Mutating a minibinder against a Roadblock/LAMTOR2 domain protein

The target was a Roadblock/LAMTOR2 domain-containing protein from Pseudomonadota.

Target sequence: MGSRLDEVLDDIRGRHDFTAVLVVSDDGLVLGHSGDLAQAGQGAAAFIPDLIAMSERVGKYADFGEMAMASLVFERPTRMVVARKVEATTTKQQIFLVVDTAKTFPGLGGEVKRLGQEIIQVVTMATGGAKNDE

Starting binder sequence: LSEEEMKEVLKRQAEKAKGAAEEAFRRVAKFFGVEGVEDLKIEVDAYFNPEGKLMLSVRGIDSAGNLRLEVVFEIDEERVEEILEEQQQ

Modelled complex:
Amino acid sequence: MGSRLDEVLDDIRGRHDFTAVLVVSDDGLVLGHSGDLAQAGQGAAAFIPDLIAMSERVGKYADFGEMAMASLVFERPTRMVVARKVEATTTKQQIFLVVDTAKTFPGLGGEVKRLGQEIIQVVTMATGGAKNDE
Amino acid sequence: LSEEEMKEVLKRQAEKAKGAAEEAFRRVAKFFGVEGVEDLKIEVDAYFNPEGKLMLSVRGIDSAGNLRLEVVFEIDEERVEEILEEQQQ
Repeated sequence: MGSRLDEVLDDIRGRHDFTAVLVVSDDGLVLGHSGDLAQAGQGAAAFIPDLIAMSERVGKYADFGEMAMASLVFERPTRMVVARKVEATTTKQQIFLVVDTAKTFPGLGGEVKRLGQEIIQVVTMATGGAKNDE
Repeated sequence: LSEEEMKEVLKRQAEKAKGAAEEAFRRVAKFFGVEGVEDLKIEVDAYFNPEGKLMLSVRGIDSAGNLRLEVVFEIDEERVEEILEEQQQ
């Protein structure tokens, strides 16, 4: 029963050899996923609320608005998690593409932005269904 | 405002948020088990990206000089003028 979004994320994960790829809302709703980010003891959904809390504190004091991107760098072994806002959705919620990878490189954030643009239409379809449950 | 003036406005404004950014970075890093976050140094950079969008980067740097966390905001240029007016009160 994979969604169309899950199928697109599987393709992205395979093409880039990412460990995991997720699409999540700012309140932690997982709209789609590929790979096993959640099995690392804490789900990616829990990660997004903490990123939003961080952004809100900084934004509140500095009036900077919404986060465009956040990244975390781990050592031993080297690993990077990047969350980037997906533009042009029709929902009131902020939607993020999240990538977990052991293969880091300069410009990964830019590549994740490009991938977010690639999936906009599929994400819009997925969030349209979720929006109706309000 | 010139581009350099906008960057300076944002950098001044970001100084107000350094304490909040440090707390936020510690919380996120603790969730993922990242060590050394109590000594993170906050660095701020404002720049225009290749698409011409005004960006603000807030970075957490560890004691060895390694980038451990980064949050990037896209800043509406109209917002910069409002921020400047508030700074001048």

All structures and outcomes described here were predicted by computer, and none has been tested in the laboratory.

The first step made the mutations K16->M and R27->N in the binder's first helix. K16 only grazed target Y61, while R27 formed a salt bridge with target D50 and lay near the like charge of target R57. The pair was predicted to leave the stability of the complex about the same. M16 had no steady partner, and N27 just reached target D50. Losing an attraction and a repulsion together may have roughly balanced out. The starting design remained the current lead.

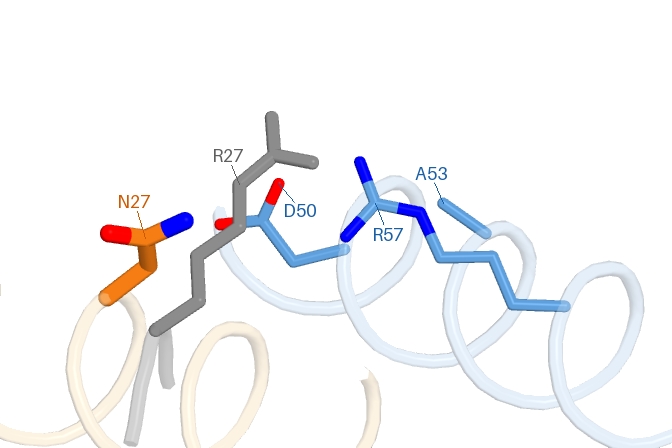
The binder's R27->N mutation, with the old side chain in gray, the new one in orange and target D50, A53 and R57 in blue. These views use one predicted model apiece and draw its polar contacts as dashes; a bond that most other predictions lack is treated as absent in the text.

Step two combined F32->L, in the first helix, with R68->L, in the third strand. F32 rested against target F47, L72 and F74, and the backbone of R68 was hydrogen bonded to that of target V73. This variant was expected to be neither a stronger nor a weaker binder, and it was set aside. L32 still met target F47 and F74 but no longer reached L72, and binder V34 lost target F74. L68 kept the backbone bond, which needs no particular side chain. Leucine apparently preserved enough hydrophobic contact at position 32.

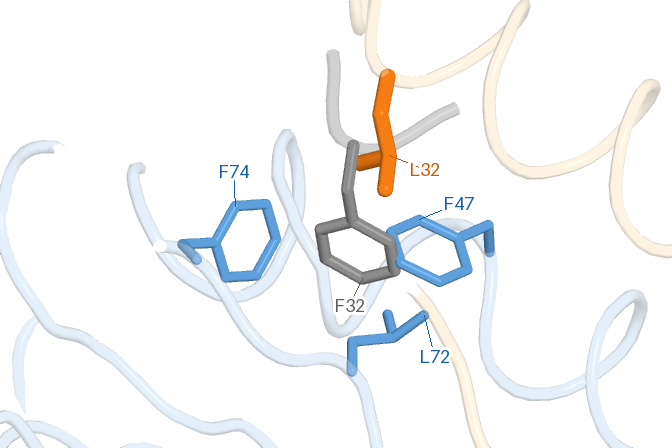
The binder's F32->L mutation beside target F47, L72 and F74.

Step three made the single mutation A24->L in the first helix, where the alanine touched only target M54. It was predicted to stabilize the complex greatly. The leucine reached target L51, M54, S55 and V58, and the binder shifted its pose. Binder A17, A20 and F32 gained contacts with target A62, V58 and R79, respectively, while binder L69 and V72 lost target L72 and M69. The larger side chain probably filled space along a mostly hydrophobic face of the target helix that a methyl group had left empty. This design became the current lead, and L24 was carried forward.

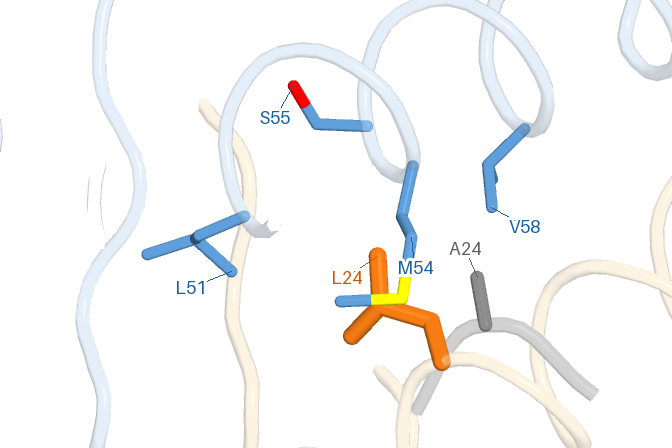
The binder's A24->L mutation with target L51, M54, S55 and V58.

In step four, V28->A in the first helix was paired with K41->S in the first strand. V28 lay against target F47 and L72, whereas K41 made no lasting contact with the target. The result was expected to be a much weaker binder than the current lead and was dropped. A28 retained only target F47, and S41 had no steady partner either. Farther away, binder L54 and I75 lost target F64 and M67, and binder D76 lost a backbone hydrogen bond to target E66. Trimming the valine may have loosened the packing, but this step alone could not separate the two mutations.

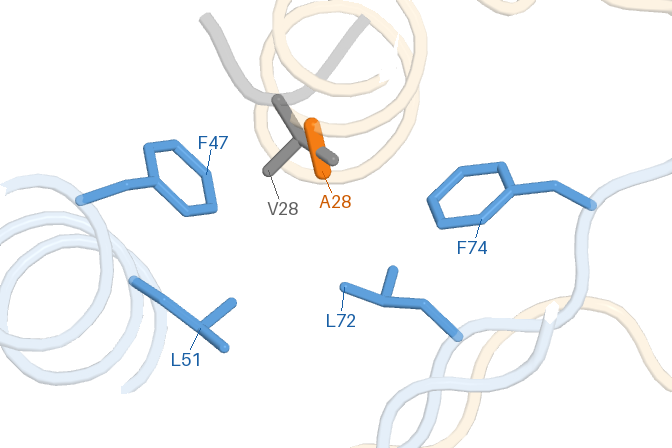
The binder's V28->A mutation among target F47, L51, L72 and F74.

Step five changed the first helix with R27->E and F31->M. In the current lead, R27 formed a salt bridge with target D50 and leaned on target M54, and F31 covered target G43, A44 and F47. Together the mutations were predicted to destabilize the complex severely, and neither was kept. In a shifted pose, E27 still touched target M54 but had no salt bridge, M31 lay against target D50 and M54, and binder L24 lost target L51 and S55. A negative charge near an aspartate and the removal of an aromatic ring were both plausible causes.

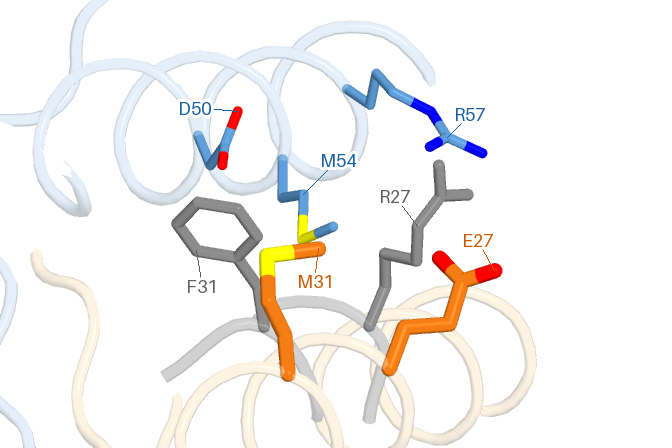
The binder's F31->M and R27->E mutations near target D50, M54 and R57, with the earlier binder superimposed on the new pose.

Step six made V28->A alone, again shortening the valine that touched target F47 and L72. The variant was expected to be a weaker binder, so the current lead stood. A28 lost target L72, and binder A17, A21 and L24, along the same helix, lost target Y61, V58 and S55, respectively. Some new packing along the binder's third strand evidently did not compensate. In this background, the bulk of valine seemed to help seat the helix. The larger loss in step four suggested that K41->S had added a cost there, although position 41 had no target contact to explain it.

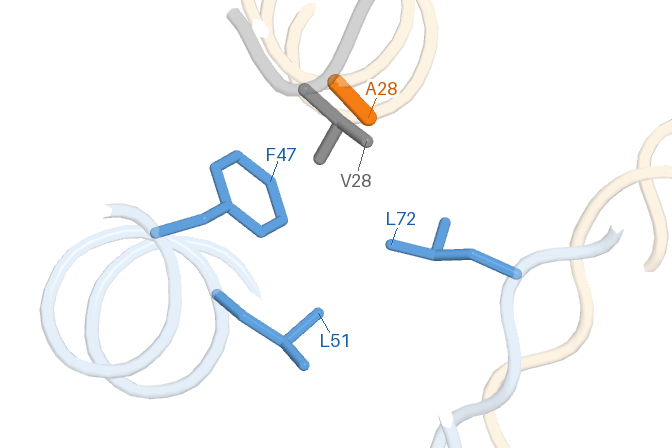
The binder's V28->A mutation with target F47, L51 and L72.

Step seven brought together K16->A in the first helix and E74->Q in the third strand. K16 brushed target Y61. E74 made backbone hydrogen bonds with target A68 and M69, packed against that methionine and formed a salt bridge with target R84. These mutations were predicted to destabilize the complex and were discarded. A16 still brushed the tyrosine, and Q74 kept the backbone bonds and packing, but its neutral amide could not supply the salt bridge. The lost charge pair was the likeliest cause, though a contribution from K16->A could not be excluded.

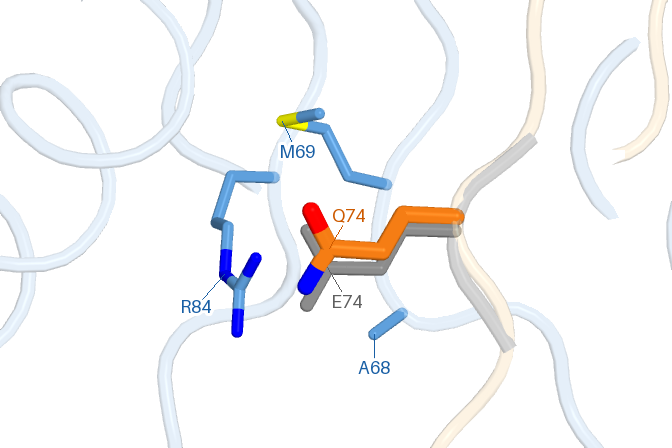
The binder's E74->Q mutation beside target A68, M69 and R84.

Step eight made I75->V in the loop after the third strand, where the isoleucine sat against target F64 and M67. A much weaker binder was expected, and the mutation was not retained. V75 had only a glancing contact with target G65. The pose changed, binder L24 lost target L51, and binder R27 and D62 came near the like charges of target R57 and E75. Valine is only a methylene group smaller than isoleucine, but that extra reach probably helped anchor the loop on the target's hydrophobic surface.

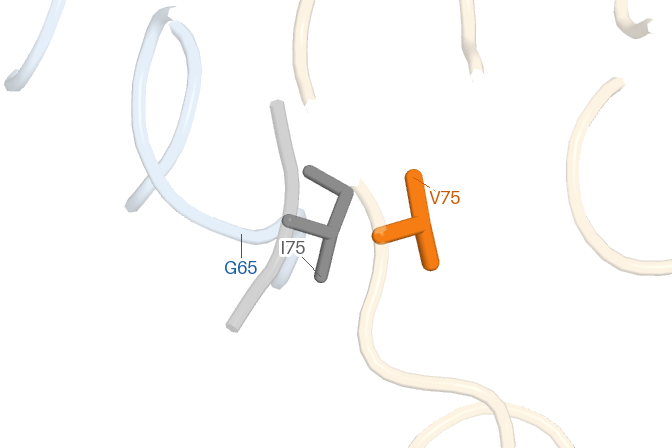
The binder's I75->V mutation near target G65, with the earlier binder overlaid on the new pose.

In step nine, E23->D in the first helix accompanied R79->A in the second. E23 formed a salt bridge with target R57. Binder R79 engaged target D63 through both a salt bridge and a hydrogen bond to its backbone, and packed against target D63 and F64. The combination was predicted to destabilize the complex, leaving the current lead in place. Neither new residue held a steady contact, and binder R27 also lost its salt bridge with target D50. Aspartate was probably too short to reach its partner, and alanine offered neither the charge nor the length of arginine, so either mutation could have contributed.

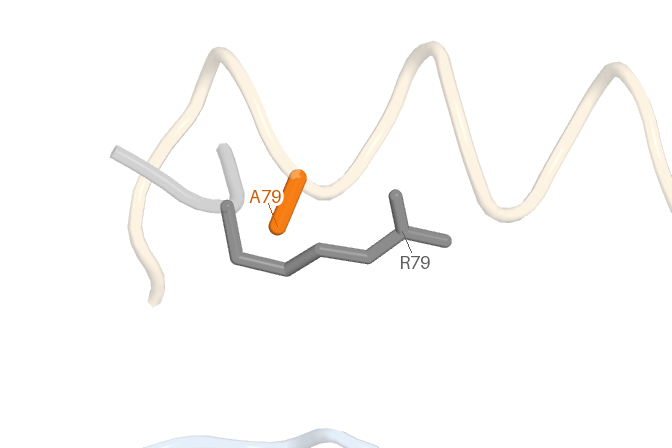
The binder's R79->A mutation, with the earlier binder superimposed on the new pose.

Step ten introduced R27->K in the first helix and V34->I in the following loop. R27 paired with target D50 and touched target M54, while V34 touched target F74. Although both mutations were chemically conservative, the variant was expected to be a far weaker binder and was rejected. K27 and I34 kept the packing contacts, but the salt bridge disappeared, the pose moved, and binder L24 and F32 lost target L51 and R79, respectively. The same bridge had been lost without evident cost in step one, so the wider rearrangement may have mattered more. Which mutation drove it remained unclear.

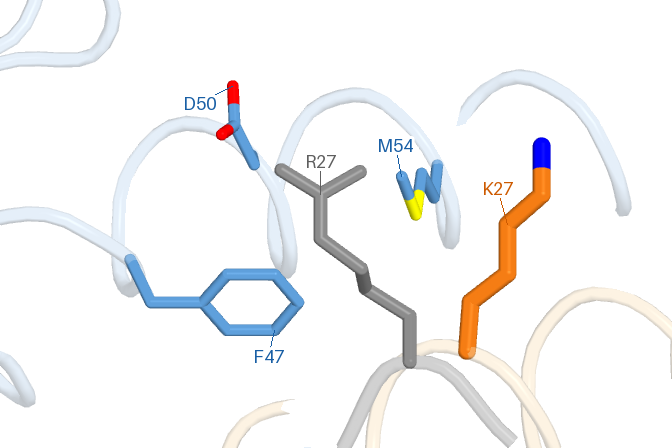
The binder's R27->K mutation with target F47, D50 and M54.

Step eleven made F31->L, replacing the ring in the first helix that lay over target G43, A44 and F47. This was predicted to destabilize the complex, and the phenylalanine stayed. L31 touched only target F47, and binder L24 slipped away from target L51 and S55. A broad, flat ring probably suited the shallow surface formed by glycine and alanine better than an aliphatic chain did. The methionine in step five had also failed to cover this patch.

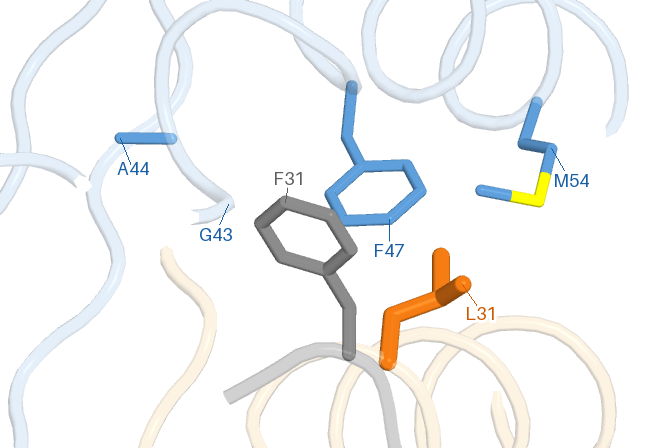
The binder's F31->L mutation beside target G43, A44, F47 and M54.

Step twelve combined V28->A in the first helix with L56->V in the second strand. V28 contacted target F47 and L72, and L56 contacted target V58 and F64. The pair was predicted to stabilize the complex. The binder settled into a different pose, in which A28 reached target F47, L72 and F74, while V56 kept only target F64. Binder A14, E23 and F25 gained target F64, M54 and L72, respectively, although binder A17 and A21 gave up some packing.

Because V28->A alone had been unfavorable, L56->V made the difference in the presence of A28, but it was never tried by itself. The two smaller side chains may have let the helix settle closer to the target's strand, showing how the effect of one mutation can depend on another. This design became the current lead, carrying L24, A28 and V56.

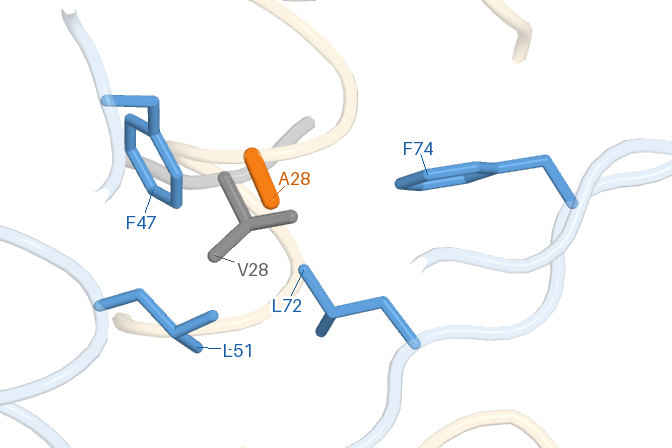
The binder's V28->A mutation with target F47, L51, L72 and F74 around it.

Step thirteen made L24->M in the first helix. In the new current lead, this leucine nestled against target F47, L51 and M54. The methionine variant was expected to be a much weaker binder and was not adopted. M24 kept target L51 and M54 but exchanged F47 for S55, and binder E23 and A28 lost target M54 and F74. Since both residues are hydrophobic and similar in size, shape was the likely issue, with branched leucine fitting better than the more flexible, unbranched methionine.

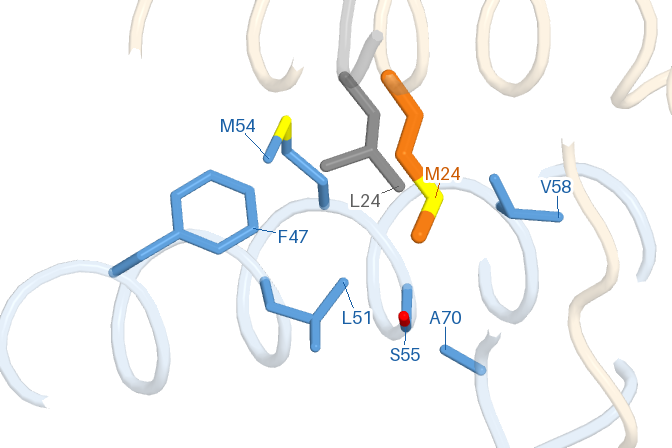
The binder's L24->M mutation among target F47, L51, M54, S55, V58 and A70.

In step fourteen, F32->H altered a residue of the first helix that now contacted target A44, F47, F74 and R79. The mutation was predicted to destabilize the complex strongly, so F32 was retained. H32 held only target F74, while binder F25 lost target L72 and F74 and binder A28 also lost target F74. The smaller, more polar ring was probably a poor match for this largely hydrophobic cluster. Leucine, tolerated here in the starting background, had been nonpolar and had stayed in touch with target F47.

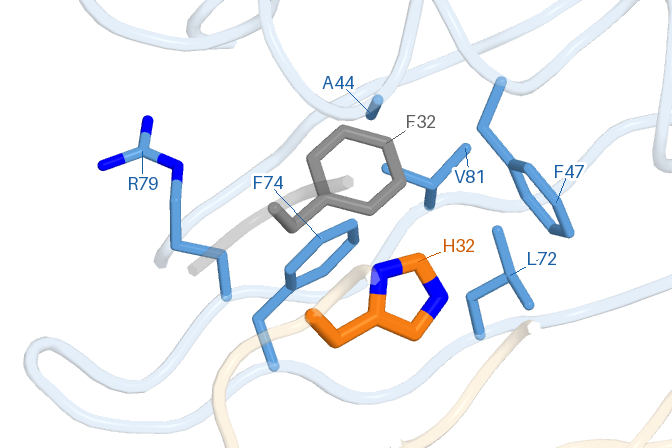
The binder's F32->H mutation with target A44, F47, L72, F74, R79 and V81.

Step fifteen made V71->Y in the third strand, where the valine lay against target S55 and A70. The outcome was expected to be a far weaker binder, and the current lead was unchanged. Y71 kept those partners and added target V58, and binder L24 gained target S55, so the contacts did not explain the result. One possibility was that the bulky ring crowded a space suited to valine, or buried its hydroxyl group without a partner.

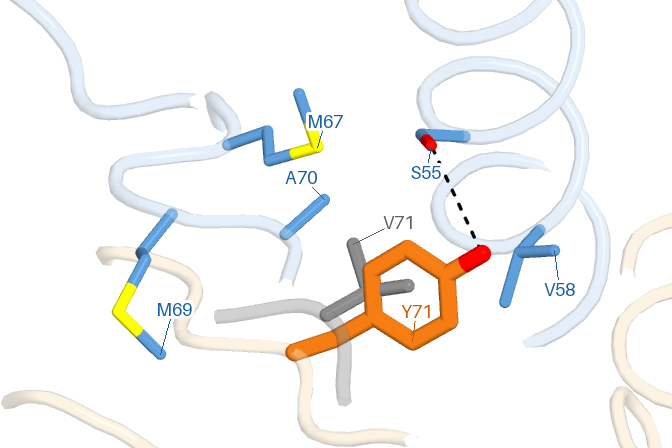
The binder's V71->Y mutation near target S55, V58, M67, M69 and A70.

Step sixteen paired Q13->L with F32->M, both in the first helix. Q13 hydrogen bonded to the backbone of target A62 and rested on target F64, while F32 touched target A44, F47, F74 and R79. The two were predicted to destabilize the complex greatly and were dropped. L13, whose side chain cannot form a hydrogen bond, only skimmed target A62 and F64. M32 lay along target L72, V73 and F74, and binder F25 and A28 lost the same contacts as in step fourteen. Like histidine, methionine had let go of target F47, which may have mattered, but the lost hydrogen bond could also have contributed.

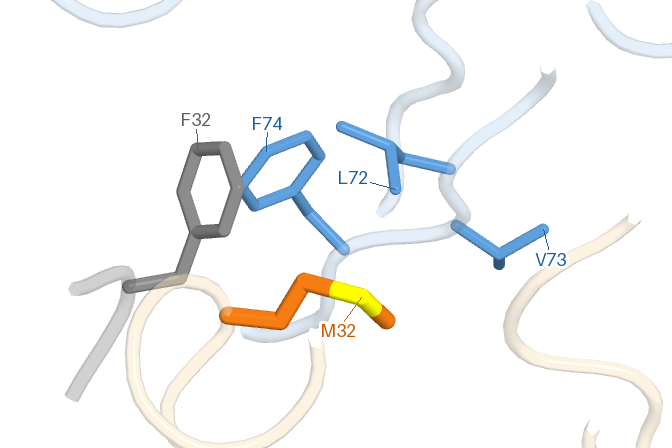
The binder's F32->M mutation beside target L72, V73 and F74, with the earlier binder overlaid on the new pose.

Step seventeen made L24->S, replacing the leucine in the first helix that met target F47, L51 and M54. This variant was expected to be a much weaker binder and was set aside. S24 touched only target M54, and binder A20, E23 and F25 lost target V58, M54 and L72, respectively. A small polar side chain probably left the hydrophobic space unfilled, much as the original alanine had.

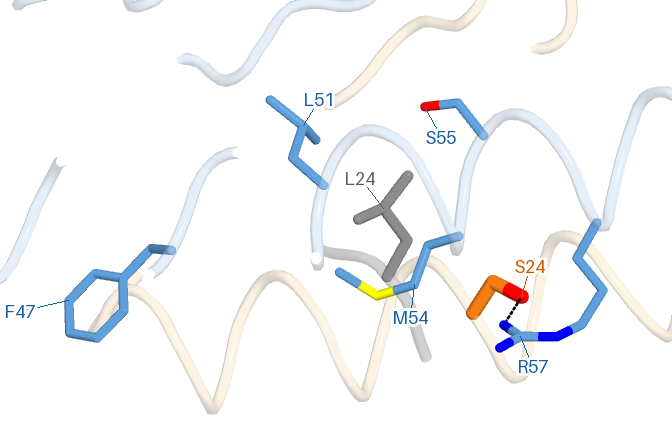
The binder's L24->S mutation with target F47, L51, M54, S55 and R57.

The best design overall was the one from step twelve, which differed from the start by A24->L, V28->A and L56->V. It was expected to be a much stronger binder than the starting design, and its interface was predicted with confidence.

Final binder sequence: LSEEEMKEVLKRQAEKAKGAAEELFRRAAKFFGVEGVEDLKIEVDAYFNPEGKLMVSVRGIDSAGNLRLEVVFEIDEERVEEILEEQQQ

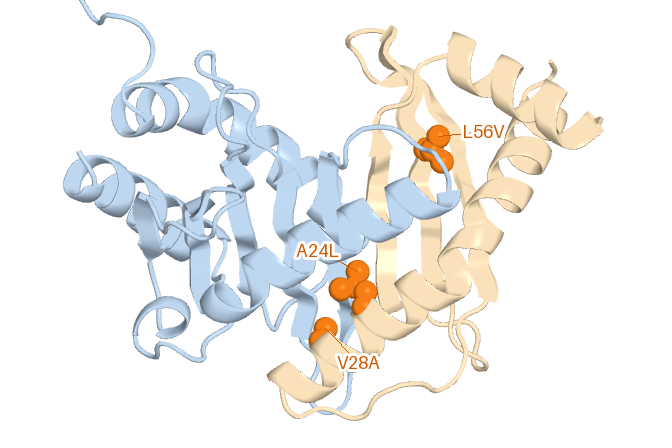
The whole final complex, with the target in pale blue, the binder in pale orange and the side chains changed by A24->L, V28->A and L56->V as orange spheres.

Taken together, the predictions favored a binder whose first helix laid closely fitting hydrophobic side chains across target F47, L51, M54, L72 and F74. Binder position 24 gave the clearest preference, for leucine over alanine, serine or methionine. Phenylalanine was favored at position 31, and position 32 suited a nonpolar residue that kept contact with both target F47 and F74. Alanine at position 28 was favored only alongside valine at position 56.

The predicted interface also relied on backbone pairing between the binder's third strand and the target, with valine preferred to tyrosine at binder position 71. Target F64 was surrounded by binder residues including L10, Q13, V56, F73 and I75, and position 75 favored the full reach of isoleucine. Keeping binder Q13 and R79 as polar partners for target A62 and D63 appeared prudent, as did keeping binder E23, R27 and E74, although all of these were mutated only in pairs. The predictions argued most clearly against putting polar residues at binder positions 24 and 32, shrinking positions 31 and 75, and placing a bulky ring at position 71.